User: How does a small binder grip a helical surface where an exposed methionine and tryptophans lie among charged side chains? The target is a DUF4142 domain-containing protein from an unclassified Dyadobacter.

Target sequence: MKIATYTLITIICLSSLSCTLNEPPVPPEIDKQFVRSASDLNLLCMRAGETALNRSTAPDLRRYAGESVAFANAMNRELIALGWQKRIPVKELSDAGTGKIDSLRAEPGESFDAAFMEMVVTAHYDLVAVYEMEVASGQDMSIRAWARTKLPIIRENLEKAILVKDSI

Starting binder, 80 residues: EEEREELFEELLDEFDQAYDFVEELAANPDSGYTPEEIAEYAASFLSVFDTIMKDEELNLTPEERREFWRRLRERRRRRR

Co-folded model of the target and the binder:
């Protein structure tokens, strides 16, 4: 039964250039942009947190950075899985993101903690906007559902980042 | 009712395909993935599925979620 099914699907696919009977649909561009943007910002936060763990001596900031890295790591695994499921390539940190991390690493010791928190707060404002756009305008049911369910914790993380920034 | 069933079938197809992907990786010694990496993917897919199933716009009841997992397990059993 399985072998006959594969044979029939293969024949149909070979006879039509637009036939994708045994392939899942590729999501619209707006959903692909969400996955790529969310992944890039998530990687930025992860790299920034790792940098902060190497540079900062402030206990509250180090605790925040550790928690941020752990969250970003878990989110990275989910975004990769979602990307694979939807045939969306999840890429390395962007050139722009790499540049931001290089600038953070170059910060003098006295200004490092403030620069780190400014970067993280800005990244979280951008994350909220990216998730809100997918929830409002996304077309792939599963990606949109995933984003909508995650959005409250993304907003909560923004609030946490602002509080930590204000405390330093 | 008919729209709810179509929703369930779409989700079942997507989750079923994700399981197929993980099984194909595990069965392929030349895949380039370690058993630890494959286990991480499986756990990550489960976390993604759980997140999707909690979506407030899908508005699935706990009974509907249990029925979904039951149907998925039945599909996986038949494929083996």
């Amino acid at each position: 039964m399985k072998i006959a099914t594969y044979t029939l699907i293969t024949i149909i696919c070979l006879s039509s250039l637009s036939c994708t009977l045994n392939e899942p649909p590729v999501p619209p561009e707006i959903d692909k942009q969400f996955v790529r943007s969310a992944s890039d910002l998530n990687l930025l936060c992860m790299r920034a947190g790792e940098t902060a763990l190497n540079r900062s001596t402030a206990p509250d900031l180090r605790r925040y950075a550790g928690e941020s890295v752990a969250f970003a790591n878990a989110m990275n695994r989910e975004l990769i899985a979602l990307g694979w499921q939807k045939r969306i390539p999840v890429k390395e940190l962007s050139d722009a993101g790499t540049g931001k991390i290089d600038s953070l690493r170059a910060e003098p010791g006295e200004s490092f903690d403030a620069a780190f928190m400014e970067m993280v707060v800005t990244a979280h404002y951008d994350l909220v906007a990216v998730y809100e756009m997918e929830v409002a305008s996304g077309q792939d049911m599963s990606i949109r559902a995933w984003a909508r369910t995650k959005l409250p914790i993304i907003r909560e993380n923004l609030e946490k980042a602002i509080l930590v920034k204000d405390s330093i | 009712e008919e729209e709810r069933e179509e929703l369930f079938e779409e989700l079942l197809d997507e989750f079923d395909q994700a399981y197929d992907f993980v099984e194909e990786l595990a069965a392929n010694p030349d895949s380039g993935y370690t058993p630890e990496e494959i286990a991480e993917y499986a756990a990550s897919f489960l976390s993604v599925f759980d997140t999707i199933m909690k979506d407030e716009e899908l508005n699935l009841t706990p009974e509907e979620r249990r029925e979904f997992w039951r149907r998925l397990r039945e599909r996986r059993r038949r494929r083996r």

Model: It has to cover the greasy groups while giving nearby charges suitable partners. Every structure and binding effect here comes from prediction, not from laboratory measurement. Initially, the binder's first helix meets target M141, S142, K86 and W84. Its second helix lies along target R77 to Q85 and reaches W146, and the following loop meets R148.

User: What would you expect from L7→F + E14→I + S44→M + V48→Y?

Model: Expect much weaker binding, with no reliable placement of the binder. In the parent sequence, L7 touches target M141, E14 pairs with K86, S44 meets R77, and V48 rests against E78 and W146. Losing the charge pair while enlarging the other side chains may spoil the fit, but their effects cannot be separated.

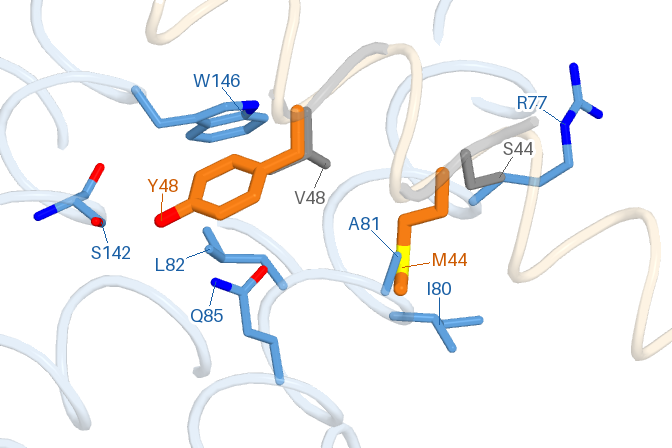
V48→Y and S44→M overlaid on the parent pose near target R77, A81 and W146, with old side chains gray, new ones orange and target residues blue. Each close-up shows one of several predicted models, with close polar atoms joined by dashes; a bond that most other predictions lack is treated as absent in the text.

User: Does E14→H + F21→V + L25→F + T51→S enhance binding?

Model: No, predicted binding falls sharply. Binder H14 hydrogen-bonds to target K86 and S142 but lacks the salt bridge. S51 hydrogen-bonds to K150, giving up threonine's packing against W146, T149 and K150 and its backbone hydrogen bond with T149. V21 and F25 still touch W84. A new salt bridge from binder E24 to target R87 apparently cannot compensate.

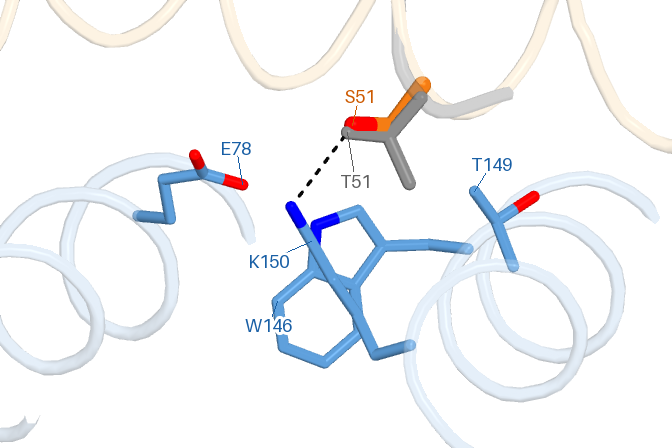
T51→S beside target W146, T149 and K150.

User: I'm thinking about E14→Q alone. Worth it?

Model: Probably not; binding is predicted to fall. Glutamine is about glutamate's size and hydrogen-bonds to target K86 and S142, but it is neutral. That suggests this first-helix position benefits from a negative charge facing the lysine.

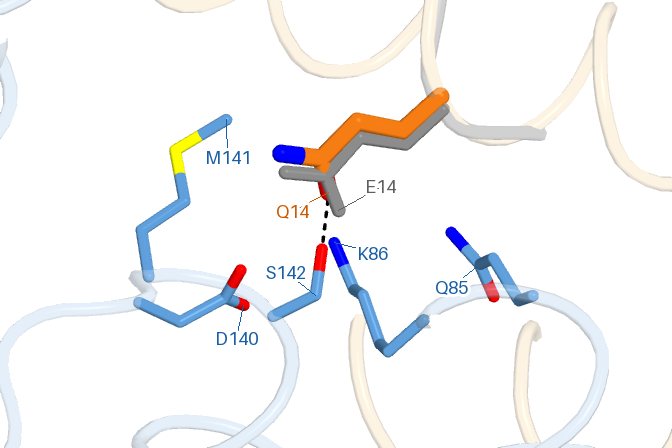
E14→Q near target K86 and S142, with the old binder overlaid on the new pose.

User: Evaluate E14→D + S44→R + V48→G + E56→R: better, worse or equivalent?

Model: A far worse binder in the prediction, with no dependable pose. Aspartate keeps the charge but shortens the reach toward target K86. Glycine removes the side chain that meets W146 and can destabilize a helix. The new arginines replace residues near target R77 and R148, where they might be repelled. Any of these could contribute.

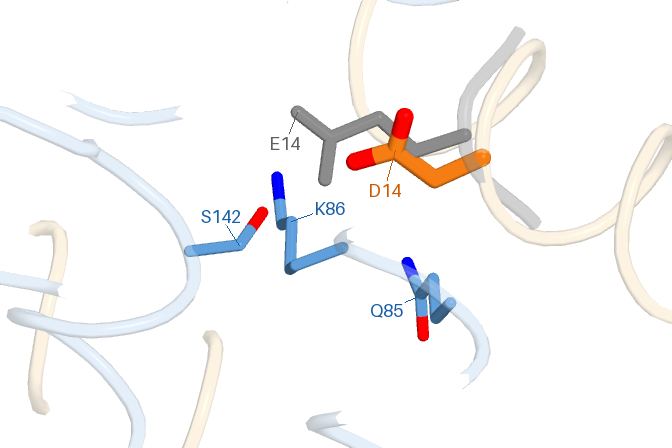
E14→D overlaid on the parent pose near target Q85, K86 and S142.

User: Tag E56→Q as better, worse or a tie.

Model: A predicted tie. Binder E56, in the loop, only grazes target R148, and glutamine makes no lasting contact. This peripheral charge seems to contribute little.

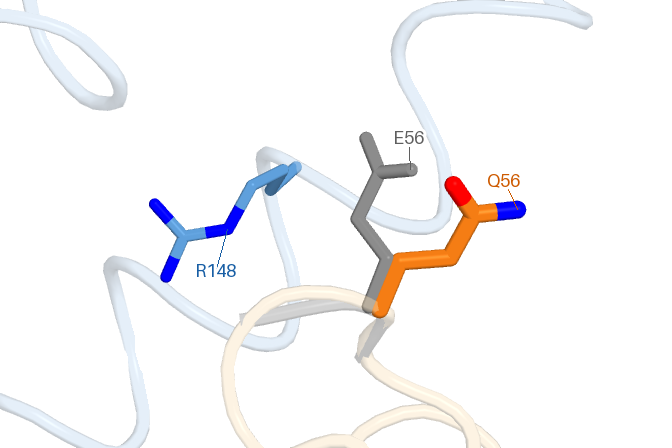
E56→Q near target R148.

User: What would you expect from Q17→M + F21→H + T51→S + D55→V?

Model: Expect much weaker binding. Binder M17 settles against target P24, which glutamine only brushed, but H21 largely loses phenylalanine's contact with W84. S51 again trades packing for a hydrogen bond to K150, and V55 touches R148 without aspartate's salt bridge. Binder S44 and S47 also lose their packing against R77 and E78, so the damage is spread out.

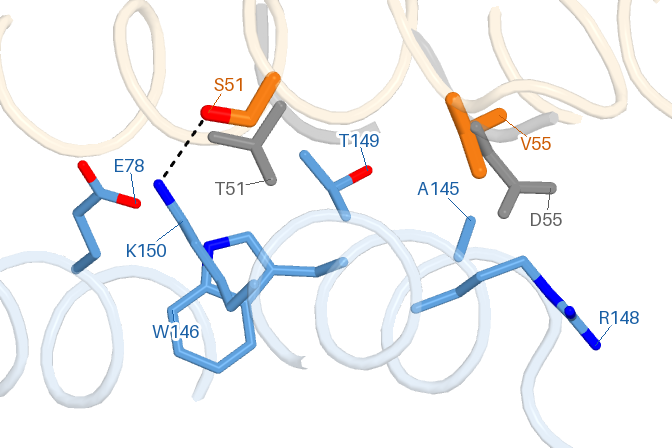
T51→S and D55→V among target A145, W146, R148 and K150.

User: Does F45→Y enhance binding?

Model: No, predicted binding is about the same. Binder F45, on the second helix, lies against target A81 and Q85. Tyrosine lies against A81 and W84 and hydrogen-bonds to the A81 backbone. The hydroxyl may recover only what it costs to take it out of water.

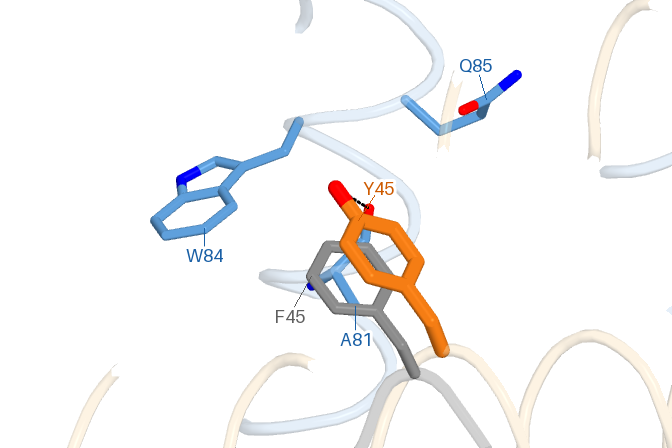
F45→Y beside target A81, W84 and Q85.

User: How about Y41→M? Worth it?

Model: Probably, yes. A gain in binding is predicted, and this variant becomes the parent sequence. The contacts do not explain it: binder Y41 rests on target I80 and W84, whereas methionine has no consistent contact here. A slimmer, flexible side chain might let the second helix settle more comfortably.

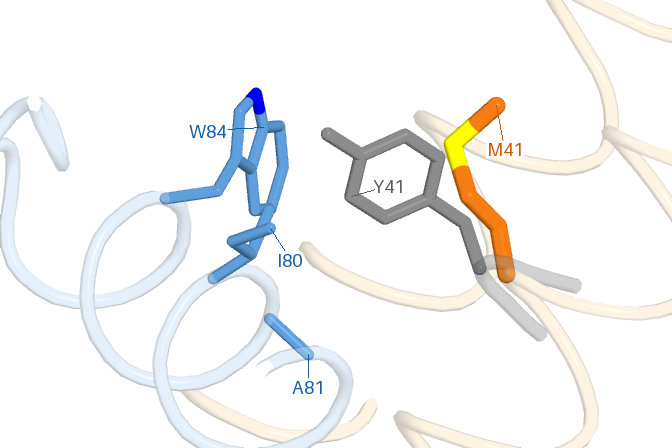
Y41→M near target I80, A81 and W84.

User: Evaluate D55→Q: better, worse or equivalent?

Model: Much worse, by prediction, and the binder no longer docks convincingly. In the loop, binder D55 sits against target A145 and forms a salt bridge with R148. Glutamine is longer and neutral. As the only replacement, it points to a short, acidic side chain being important here.

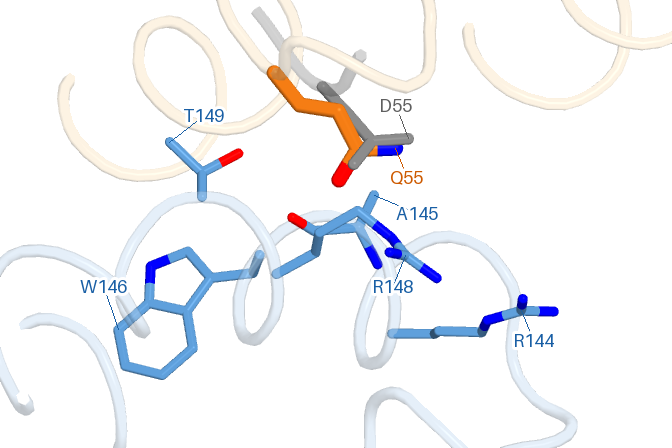
D55→Q near target A145 and R148.

User: Tag L11→F + F21→V + E40→Y + F45→Y as better, worse or a tie.

Model: Worse, as modelled. Binder F11 meets target S142 instead of M141, while V21, Y40 and Y45 keep their predecessors' contacts with W84, R77 and A81. Since F45→Y alone was neutral earlier, suspicion falls on the lost M141 contact, the smaller residue at 21 or the charge removed beside R77.

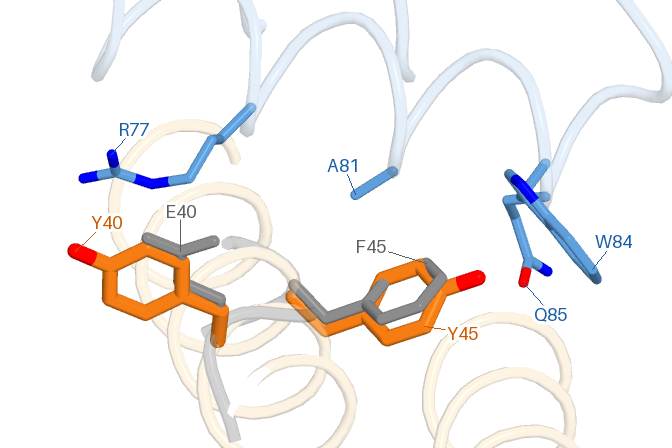
F45→Y and E40→Y near target R77, A81 and W84, with the old binder overlaid on the new pose.

User: What would you expect from S47→R?

Model: Expect roughly unchanged binding. Binder S47 touches and hydrogen-bonds to target E78, and arginine turns that bond into a salt bridge. Competition from water and the cost of ordering a long side chain may cancel the benefit.

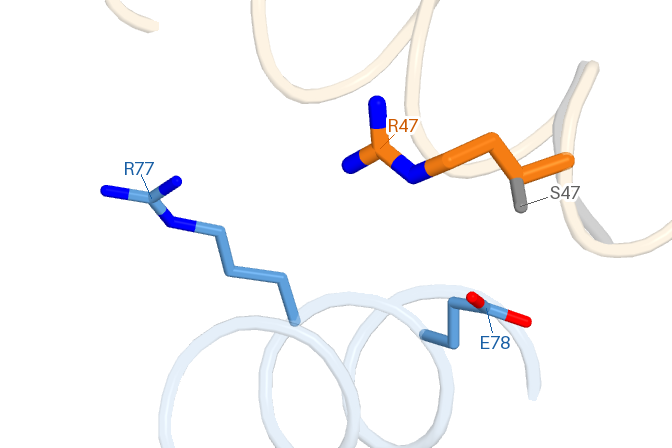
S47→R beside target R77 and E78.

User: Does E14→N enhance binding?

Model: No, it reduces predicted binding. Asparagine hydrogen-bonds to target K86 and S142 and adds a backbone hydrogen bond with Q85, which binder A18 now touches too. Yet the salt bridge is gone. As with glutamine, neutral hydrogen bonds seem a poor substitute for charge.

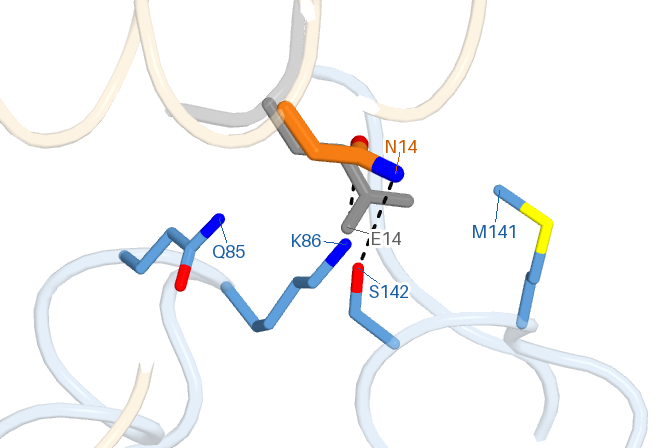
E14→N near target Q85, K86 and S142, with the old binder overlaid on the new pose.

User: I'm considering A18→Q. Worth it?

Model: Probably not; predicted binding drops. Binder A18, on the first helix, has no regular target contact. Glutamine reaches target Q85, but the pose moves and binder E40 loses R77. The added bulk may push the binder out of position.

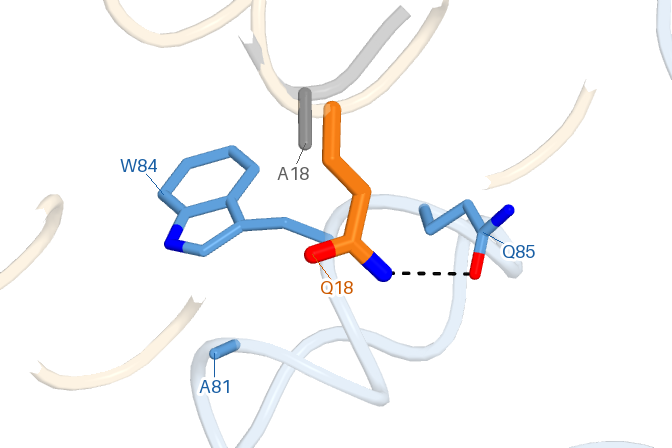
A18→Q near target A81, W84 and Q85.

User: Evaluate S44→I + F45→A + S47→D + T51→S: better, worse or equivalent?

Model: A worse binder, as computed. Binder I44 presses against target R77, E78 and A81, which serine only skimmed. However, A45 hardly reaches A81, D47 loses E78, perhaps through repulsion, and S51 again swaps packing for a bond to K150. Elsewhere, binder A18 and F49 gain Q85, but E40 loses R77 and E14 approaches the like-charged target D140. No single cause stands out.

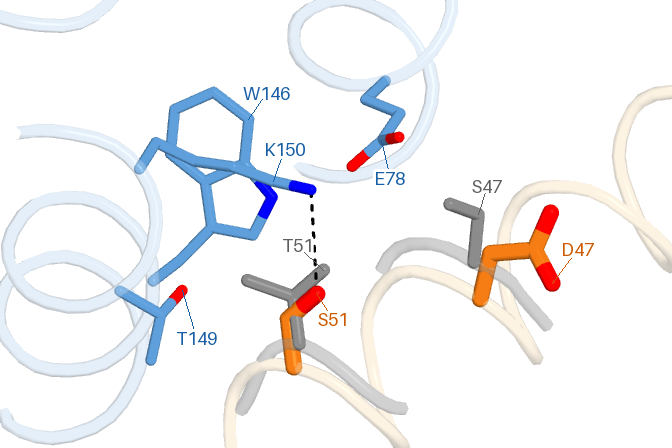
T51→S and S47→D near target E78, W146, T149 and K150.

User: Tag E1→S + L7→T + F21→E + S44→A as better, worse or a tie.

Model: Predicted better, so all these replacements carry forward. Binder E21 exchanges the ring's contact with target W84 for a salt bridge with R87. A44, a good helix former, sits against R77 more closely than serine did, although binder E40 loses that contact. T7 still touches M141, and position 1 stays clear of the target. The new charge pair and the alanine are plausible contributors, but neither is isolated.

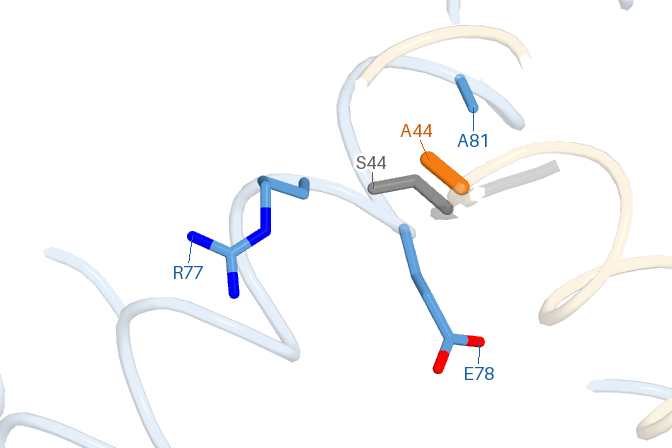
S44→A beside target R77, E78 and A81.

User: Which design comes out best overall?

Model: That last variant, which carries E1→S + L7→T + F21→E + Y41→M + S44→A. It is predicted to bind better than the start, with a confidently modelled interface in which binder M41 now rests on target W84.

Final sequence: SEEREETFEELLDEFDQAYDEVEELAANPDSGYTPEEIAEMAAAFLSVFDTIMKDEELNLTPEERREFWRRLRERRRRRR

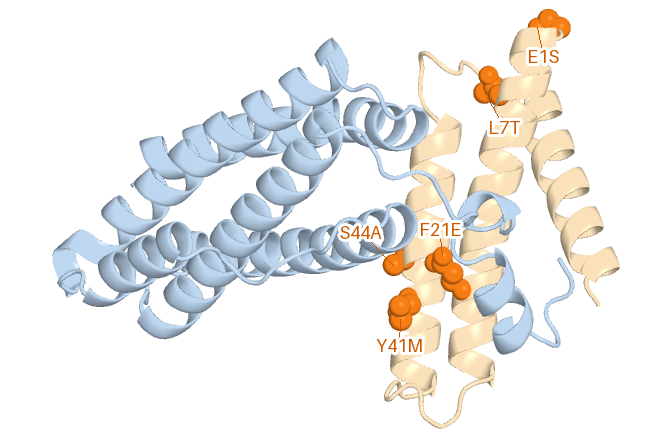
The final complex, with the target pale blue, the binder pale orange and side chains that differ from the start as orange spheres.

User: So what does this target want from a binder?

Model: The predictions most clearly favor acidic residues at binder 14 and 55: glutamate facing target K86 and S142, and aspartate facing R148. Glutamate at 21, facing R87, also belongs to the best design, though its own contribution is uncertain.

Around these, the favored design covers target M141 with T7, E10 and L11, and W84 with L25, M41 and F45. Binder V48, T51 and I52 cover W146, and a small A44 meets R77. Methionine is preferred to tyrosine at 41, while tyrosine at 45, arginine at 47 and glutamine at 56 are tolerated without predicted gain.

The predictions argue against neutral amides at 14 or 55 and against enlarging A18 to glutamine. Serine at 51 and replacements at 48 are also suspect, although they appear only alongside other changes. An extra contact does not by itself improve predicted binding, especially when it costs a charge pair or shifts the pose.